Side-chain replacements in a nanobody against a Rhodocyclaceae protein

The target is a tyrosine specific protein phosphatases domain-containing protein from Rhodocyclaceae.

Target sequence: MTVRSVTFISEASAVRLKPLPGAAIISIMNPGEEAALLEGWEQLLRVSVADASYDERTIASYGRMWALSSRGFPTKEHALAIRAFLDQLPPNIETLIIHCGAGVSRSGAVAKYAAERFSTHFPSEYDRYNEALYRLLVNPAVFDDALALIPTKKLSLARRICAAIGICSAR

Starting nanobody, numbered sequentially rather than by an antibody scheme: EVQLVESGGGQVETGGSLRLSCQASGSDFKYYFMAWFRQRPGKEREFVATILPLGNLTTYGSSVKGRFTISRDNAKSTVYLQMNSLKPEDTAVYYCYAEYYAAESWGQGTQVTVSS

Computed backbone of the complex, before any changes:
Amino acid sequence: MTVRSVTFISEASAVRLKPLPGAAIISIMNPGEEAALLEGWEQLLRVSVADASYDERTIASYGRMWALSSRGFPTKEHALAIRAFLDQLPPNIETLIIHCGAGVSRSGAVAKYAAERFSTHFPSEYDRYNEALYRLLVNPAVFDDALALIPTKKLSLARRICAAIGICSAR
Amino acid sequence: EVQLVESGGGQVETGGSLRLSCQASGSDFKYYFMAWFRQRPGKEREFVATILPLGNLTTYGSSVKGRFTISRDNAKSTVYLQMNSLKPEDTAVYYCYAEYYAAESWGQGTQVTVSS
């Protein structure tokens, strides 16, 4: 038994659904937003992630400002949580529903990954999905090398030198 | 884009029945999230019923549950709304609605008038 239908929709459409046996839902909201009103779902994952996309060049461009600038962005941890939820779906689940606010970018990324995983329909020409989230879903380590190069290591070295000789400039 | 065309509206007496149809364009109908909404005089558009692509999951607004039935025929690219035990407060323009891969589509609406 496996998922035979993957559908992504807006929050407005999702909250009108009643929970049914054989269906699971992934609910994606912005960090700090109220949870969508999805009462009674036995197979529900809530994901708190902003609709922000990036690649390795974005990470490099932000440098030491990455941590501050990327709050709420898709992370490895978001991707691992989604993958684990899909791994653990009971065998009677035939329908997977994903929503975000507008039902376009974040939900599209998760739907694309899920459709590929379960060999269900996904239009090959749909390209408005959150690419960072999709890439993380395919390979949770995809940004590890870029993140390891953040200049914080260089600043940390500079700060060690500064601390060791007692000369520090304001930054 | 999906084009949606409603039909089957009209005038009926309290207690009567009507069946609305919504014909969808395109070959992907079986993947569409389909719904009916209505707009009663002086009111905001409100949810009536929805049916998921597999056709096995339906949900109804509380004011119509038990009286209305949504169904779909994927071979004919058509969604239906069977309306039984009609009341004057069911008088509205009924709209077919579809969501498919971030595209929202609305029909032009069909008038249902329930006379006392």

All structures and effects on binding described here are computed, not measured.

The first mutant carries Y100K in CDR3, where the nanobody's Tyr100 hydrogen-bonds to target His121. It ranks far worse than the starting design, which remains the incumbent, the best design so far. The lysine mutant has no reliable placement on the target, so its contacts are unknown. A flexible, charged chain probably supplies neither the shape of the ring nor its well-placed hydroxyl.

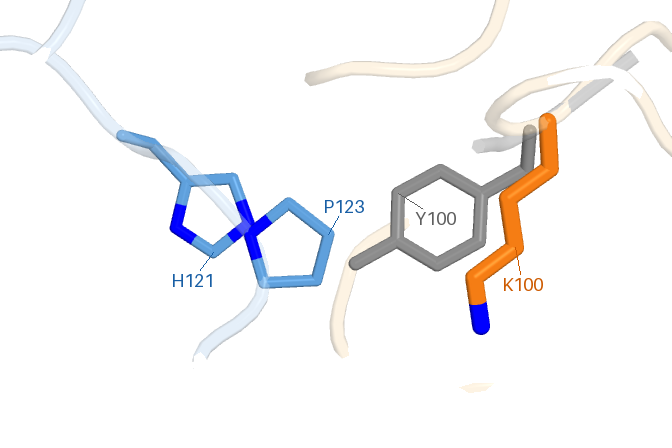
Y100K beside target His121 and Pro123, with the old side chain gray, the new one orange and target residues blue. The close-ups each come from a single predicted structure, whose polar contacts are dashed; a bond that most other predictions lack is treated as absent in the text.

In CDR2, L57D replaces a leucine that rests against target Leu20 and Thr95. The modelled interaction gets stronger, and this mutant becomes the incumbent. Asp57 still meets Leu20 but gives up the packing against Thr95. These contacts do not explain the gain, though a partly exposed site might suit a small polar residue.

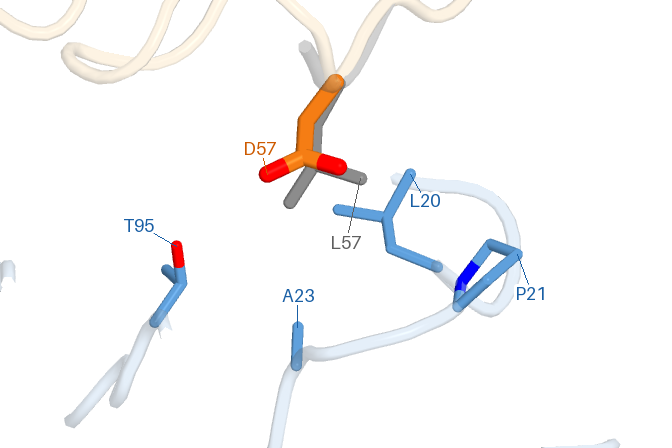
L57D with target Leu20, Pro21, Ala23 and Thr95.

Phe33 of CDR1 lies against target Ile9, Ser13 and Leu17, and F33G removes its side chain altogether. This is predicted to weaken binding greatly, so Phe33 stays. No dependable complex emerges. Glycine likely leaves a largely hydrophobic patch uncovered, and it may also loosen the loop.

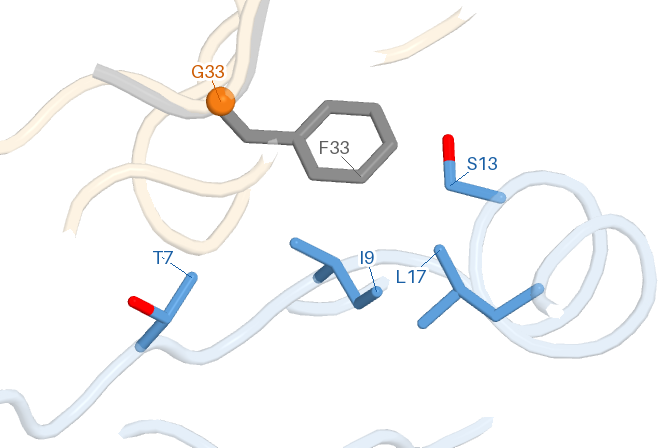
F33G laid onto the incumbent's pose, with target Thr7, Ile9, Ser13 and Leu17.

F33T puts a small, branched side chain in place of the same ring over target Ile9, Ser13 and Leu17. The mutant ranks far worse and is set aside. Again the nanobody finds no convincing position, which suggests that threonine is too short and too polar to cover the patch.

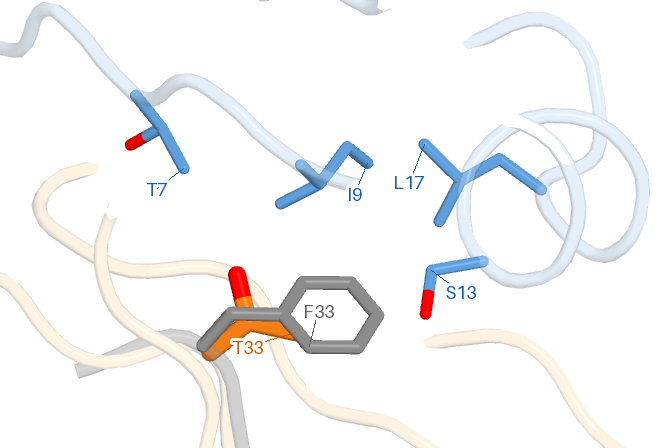
F33T laid onto the incumbent's pose, with target Thr7, Ile9, Ser13 and Leu17.

The replacement P53A alters a CDR2 proline that only grazes target Ser5 and Thr7. The modelled interaction gets weaker, and the proline is retained. Ala53 still brushes Ser5, but the neighboring Leu54 loses its contact with target Arg4. Proline restricts the backbone, so its likely role is to hold the loop in a shape that presents Leu54.

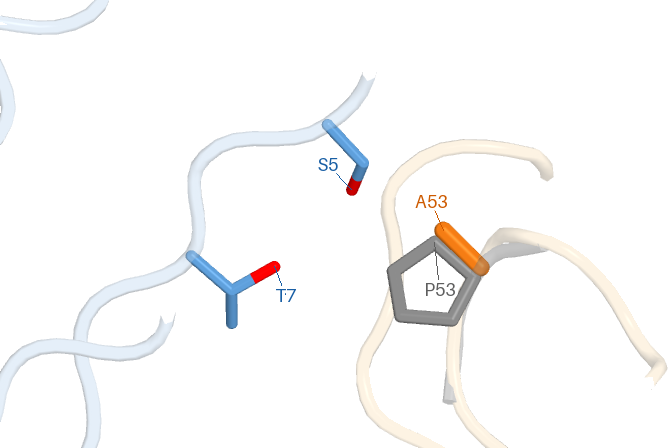
P53A with target Ser5 and Thr7.

Y100F removes only the hydroxyl from Tyr100, the CDR3 residue that hydrogen-bonds to target His121. Predicted binding weakens, so tyrosine stays. Phe100 makes no lasting contact, and the adjacent Tyr101 loses its packing against target His121 and Phe122, along with its bond to the His121 backbone. The hydroxyl seems to anchor this stretch of loop, while the milder penalty than with lysine suggests that the ring also matters.

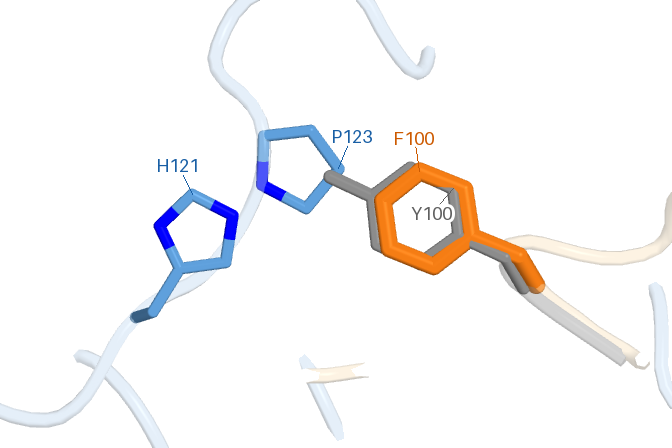
Y100F with target His121 and Pro123.

Y101S shortens the next CDR3 residue, a tyrosine that contacts target Phe8, His121, Phe122, Pro123 and Tyr126 and hydrogen-bonds to the His121 backbone. The mutant ranks better, and Y101S joins L57D in the incumbent. Ser101 keeps the contact with Pro123, and its backbone forms a hydrogen bond to target Arg128. Perhaps the smaller residue lets the loop settle with less strain. Extensive contacts alone do not show that a side chain is the best fit.

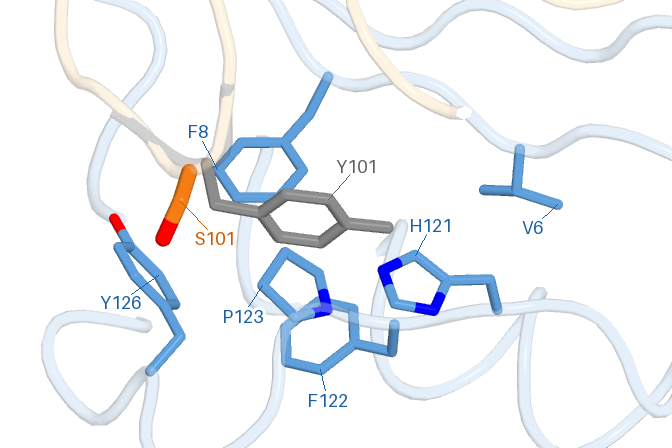
Y101S with target Phe8, His121, Phe122, Pro123 and Tyr126.

With F33Q, a polar amide replaces the CDR1 ring that covers target Ile9, Ser13 and Leu17. The modelled interaction gets much weaker, and the incumbent stands. The nanobody shifts to a different pose, in which Gln33 merely skims target Ser61. Glutamine is longer than threonine, so length without hydrophobic character appears insufficient to hold the original site.

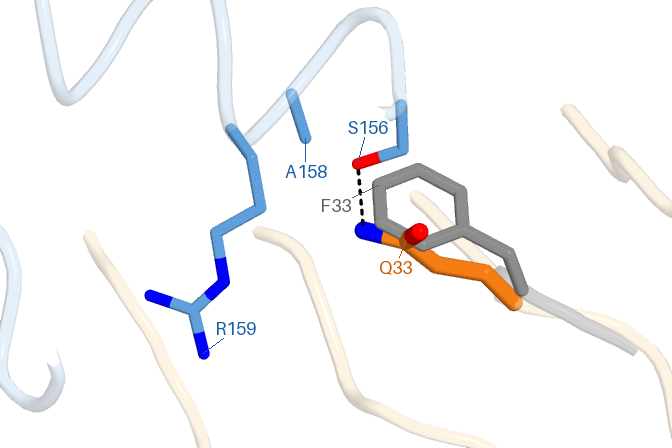
F33Q with the incumbent laid onto the new pose, beside target Ser156, Ala158 and Arg159.

Glu99 of CDR3 leans on target Ile9 and hydrogen-bonds to Ser13 and the backbone of Ser10. Its replacement in E99S is predicted to weaken binding sharply and is not kept. The resulting complex is too uncertain to interpret. Serine can form hydrogen bonds, but it presumably lacks the reach and the charged acceptor group of glutamate.

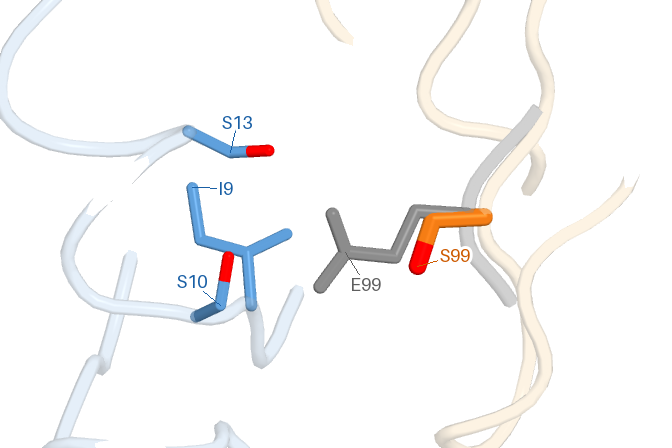
E99S laid onto the incumbent's pose, with target Ile9, Ser10 and Ser13.

D28S removes a negative charge from CDR1, where Asp28 makes only glancing contact with target His121. The ranking is essentially unchanged, and the incumbent keeps its aspartate. Ser28 has no persistent partner on the target, consistent with a peripheral position that contributes little with either residue.

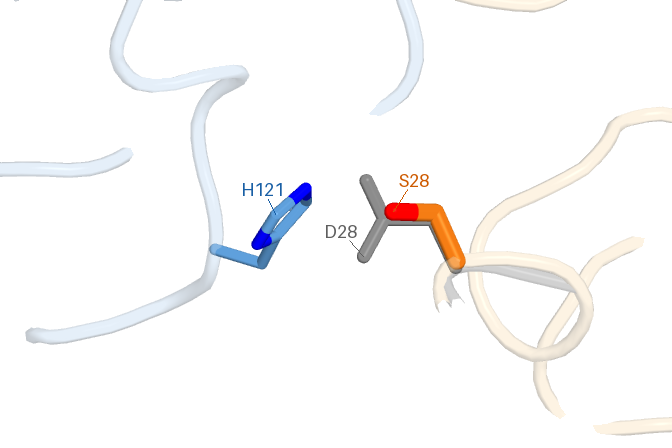
D28S with target His121.

F33L exchanges the CDR1 ring on target Ile9, Ser13 and Leu17 for an aliphatic side chain. This mutant ranks about level with the incumbent, which retains Phe33. Leu33 packs only against Ile9, yet that appears to suffice. Set beside glycine, threonine and glutamine, leucine suggests that the position needs hydrophobic bulk more than aromaticity.

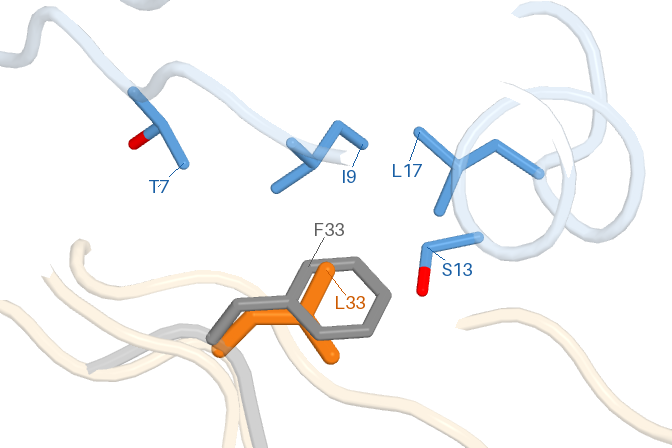
F33L with target Thr7, Ile9, Ser13 and Leu17.

In CDR2, L54F enlarges a leucine that nestles against target Arg4, Ser5 and Glu94. The replacement is predicted to weaken binding and is dropped. Phe54 keeps only the contact with Ser5. Nearby, the nanobody's Leu52 trades target Ile97 for Leu17, and its Asp57 loses a hydrogen bond to target Thr95 that is present in the incumbent. The larger, rigid ring probably fits poorly and displaces the loop.

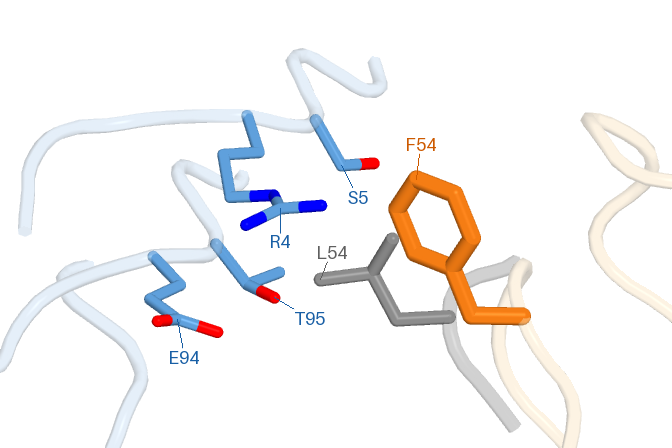
L54F with target Arg4, Ser5, Glu94 and Thr95.

E104K reverses the charge of a CDR3 glutamate that lightly brushes target Ser10. The modelled interaction gets stronger, and the new incumbent carries L57D+Y101S+E104K. Lys104 hydrogen-bonds to the backbone of target Ala102, although the nanobody's Phe33 loses touch with target Leu17. Lysine can donate a hydrogen bond to a backbone carbonyl, as a charged glutamate cannot, and this may account for the gain.

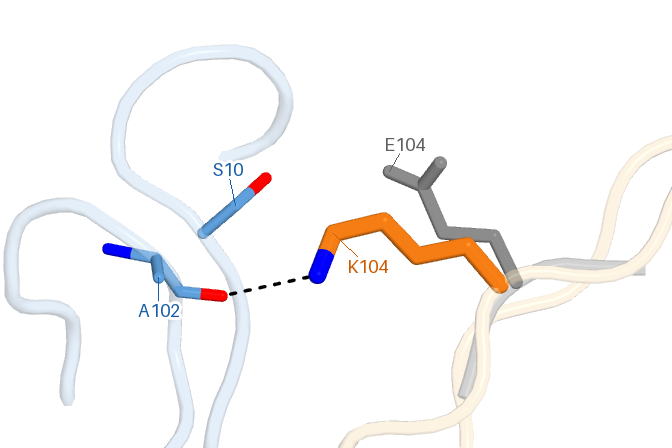
E104K with target Ser10 and Ala102.

Thr59 of CDR2 sits against target Leu17 and Lys18 and hydrogen-bonds to the Lys18 backbone. T59V swaps its hydroxyl for a methyl group. The mutant ranks worse, so threonine remains. Val59 preserves the packing but cannot make the hydrogen bond. Because the two side chains are so alike in shape, that missing bond is the likely cause.

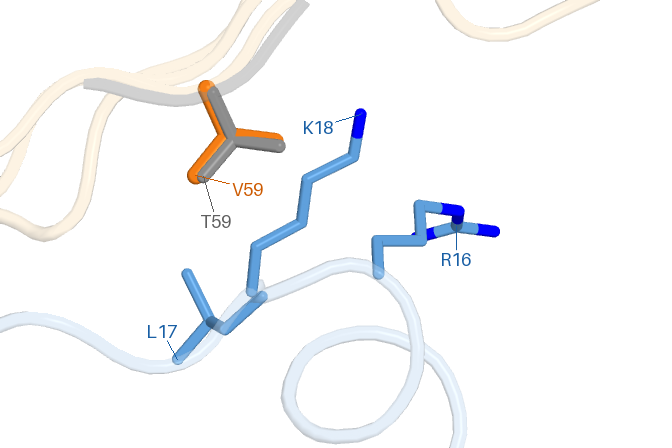
T59V with target Arg16, Leu17 and Lys18.

E99V puts a hydrophobic residue in place of the CDR3 glutamate that touches target Ile9 and hydrogen-bonds to Ser10 and Ser13. Predicted binding is far weaker, and Glu99 stays. No trustworthy pose is found. Since neither serine nor valine can substitute, the site probably depends on a carboxylate that reaches the target serines.

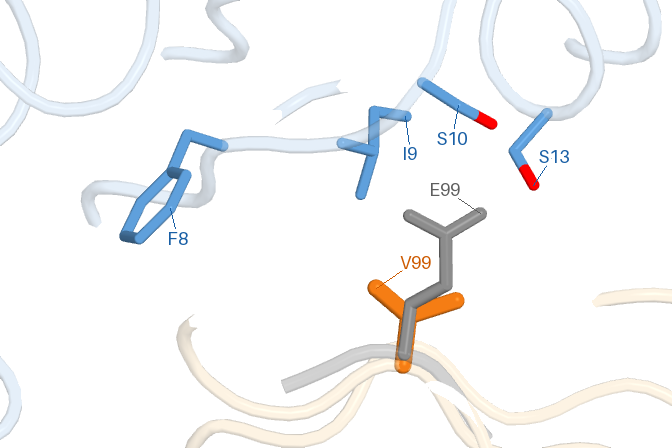
E99V laid onto the incumbent's pose, with target Phe8, Ile9, Ser10 and Ser13.

At the base of CDR3, Y97F takes the hydroxyl from a tyrosine in marginal contact with target Ser13. The ranking hardly moves, and the replacement is not adopted. Phe97 grazes Ser13 much as before. Elsewhere, the nanobody's Lys104 loses its bond to target Ala102, while its framework Lys65 no longer lies near the like-charged target Lys18. The lost bond and the relieved repulsion may offset each other.

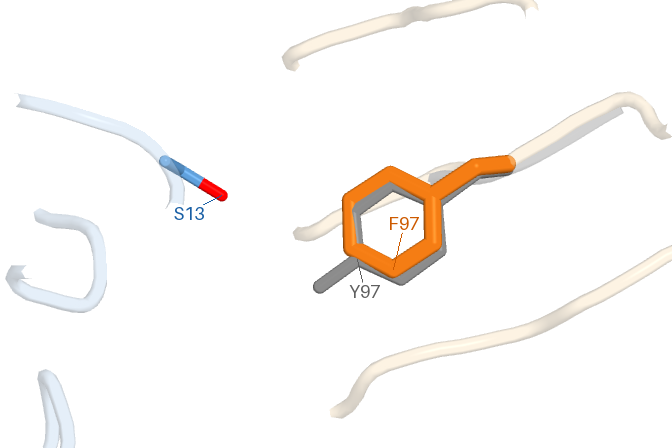
Y97F with target Ser13.

The best design overall is L57D+Y101S+E104K. It ranks far better than the starting nanobody, and its interface is predicted with confidence.

Final sequence: EVQLVESGGGQVETGGSLRLSCQASGSDFKYYFMAWFRQRPGKEREFVATILPLGNDTTYGSSVKGRFTISRDNAKSTVYLQMNSLKPEDTAVYYCYAEYSAAKSWGQGTQVTVSS

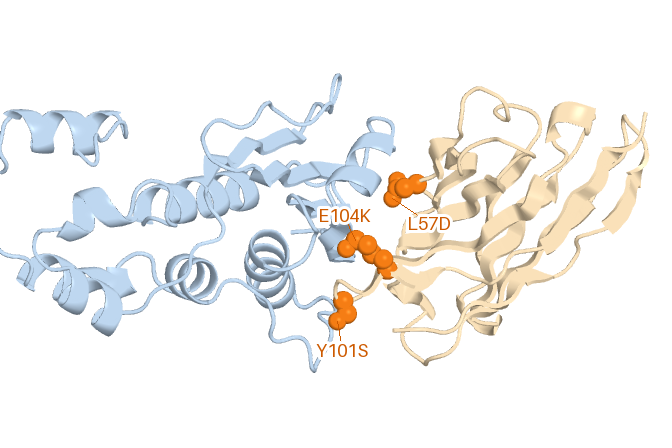
The final complex, with the target pale blue, the nanobody pale orange and the side chains from L57D+Y101S+E104K as orange spheres.

Against this target, the predictions favor a binder built around two positions. Position 33 needs a bulky hydrophobic residue, phenylalanine or leucine, against target Ile9, and position 99 needs a glutamate that reaches target Ser10 and Ser13. Hydroxyl groups add support, with Tyr100 bonding to target His121 and Thr59 to the backbone of target Lys18. In CDR2, Pro53 and Leu54 are preferred beside target Arg4 and Ser5. Framework Phe37 and Phe47 lie against target Arg16 in both the starting and final designs, but their importance is untested.

Around this core, the predictions favor aspartate at binder position 57, a small serine at 101 and a lysine at 104 that can reach the target backbone, while the replacements tried at 28 and 97 make little difference. They disfavor small or polar residues at 33, short uncharged ones at 99, loss of the hydroxyl at 59 or 100, alanine at 53 and a bulky ring at 54.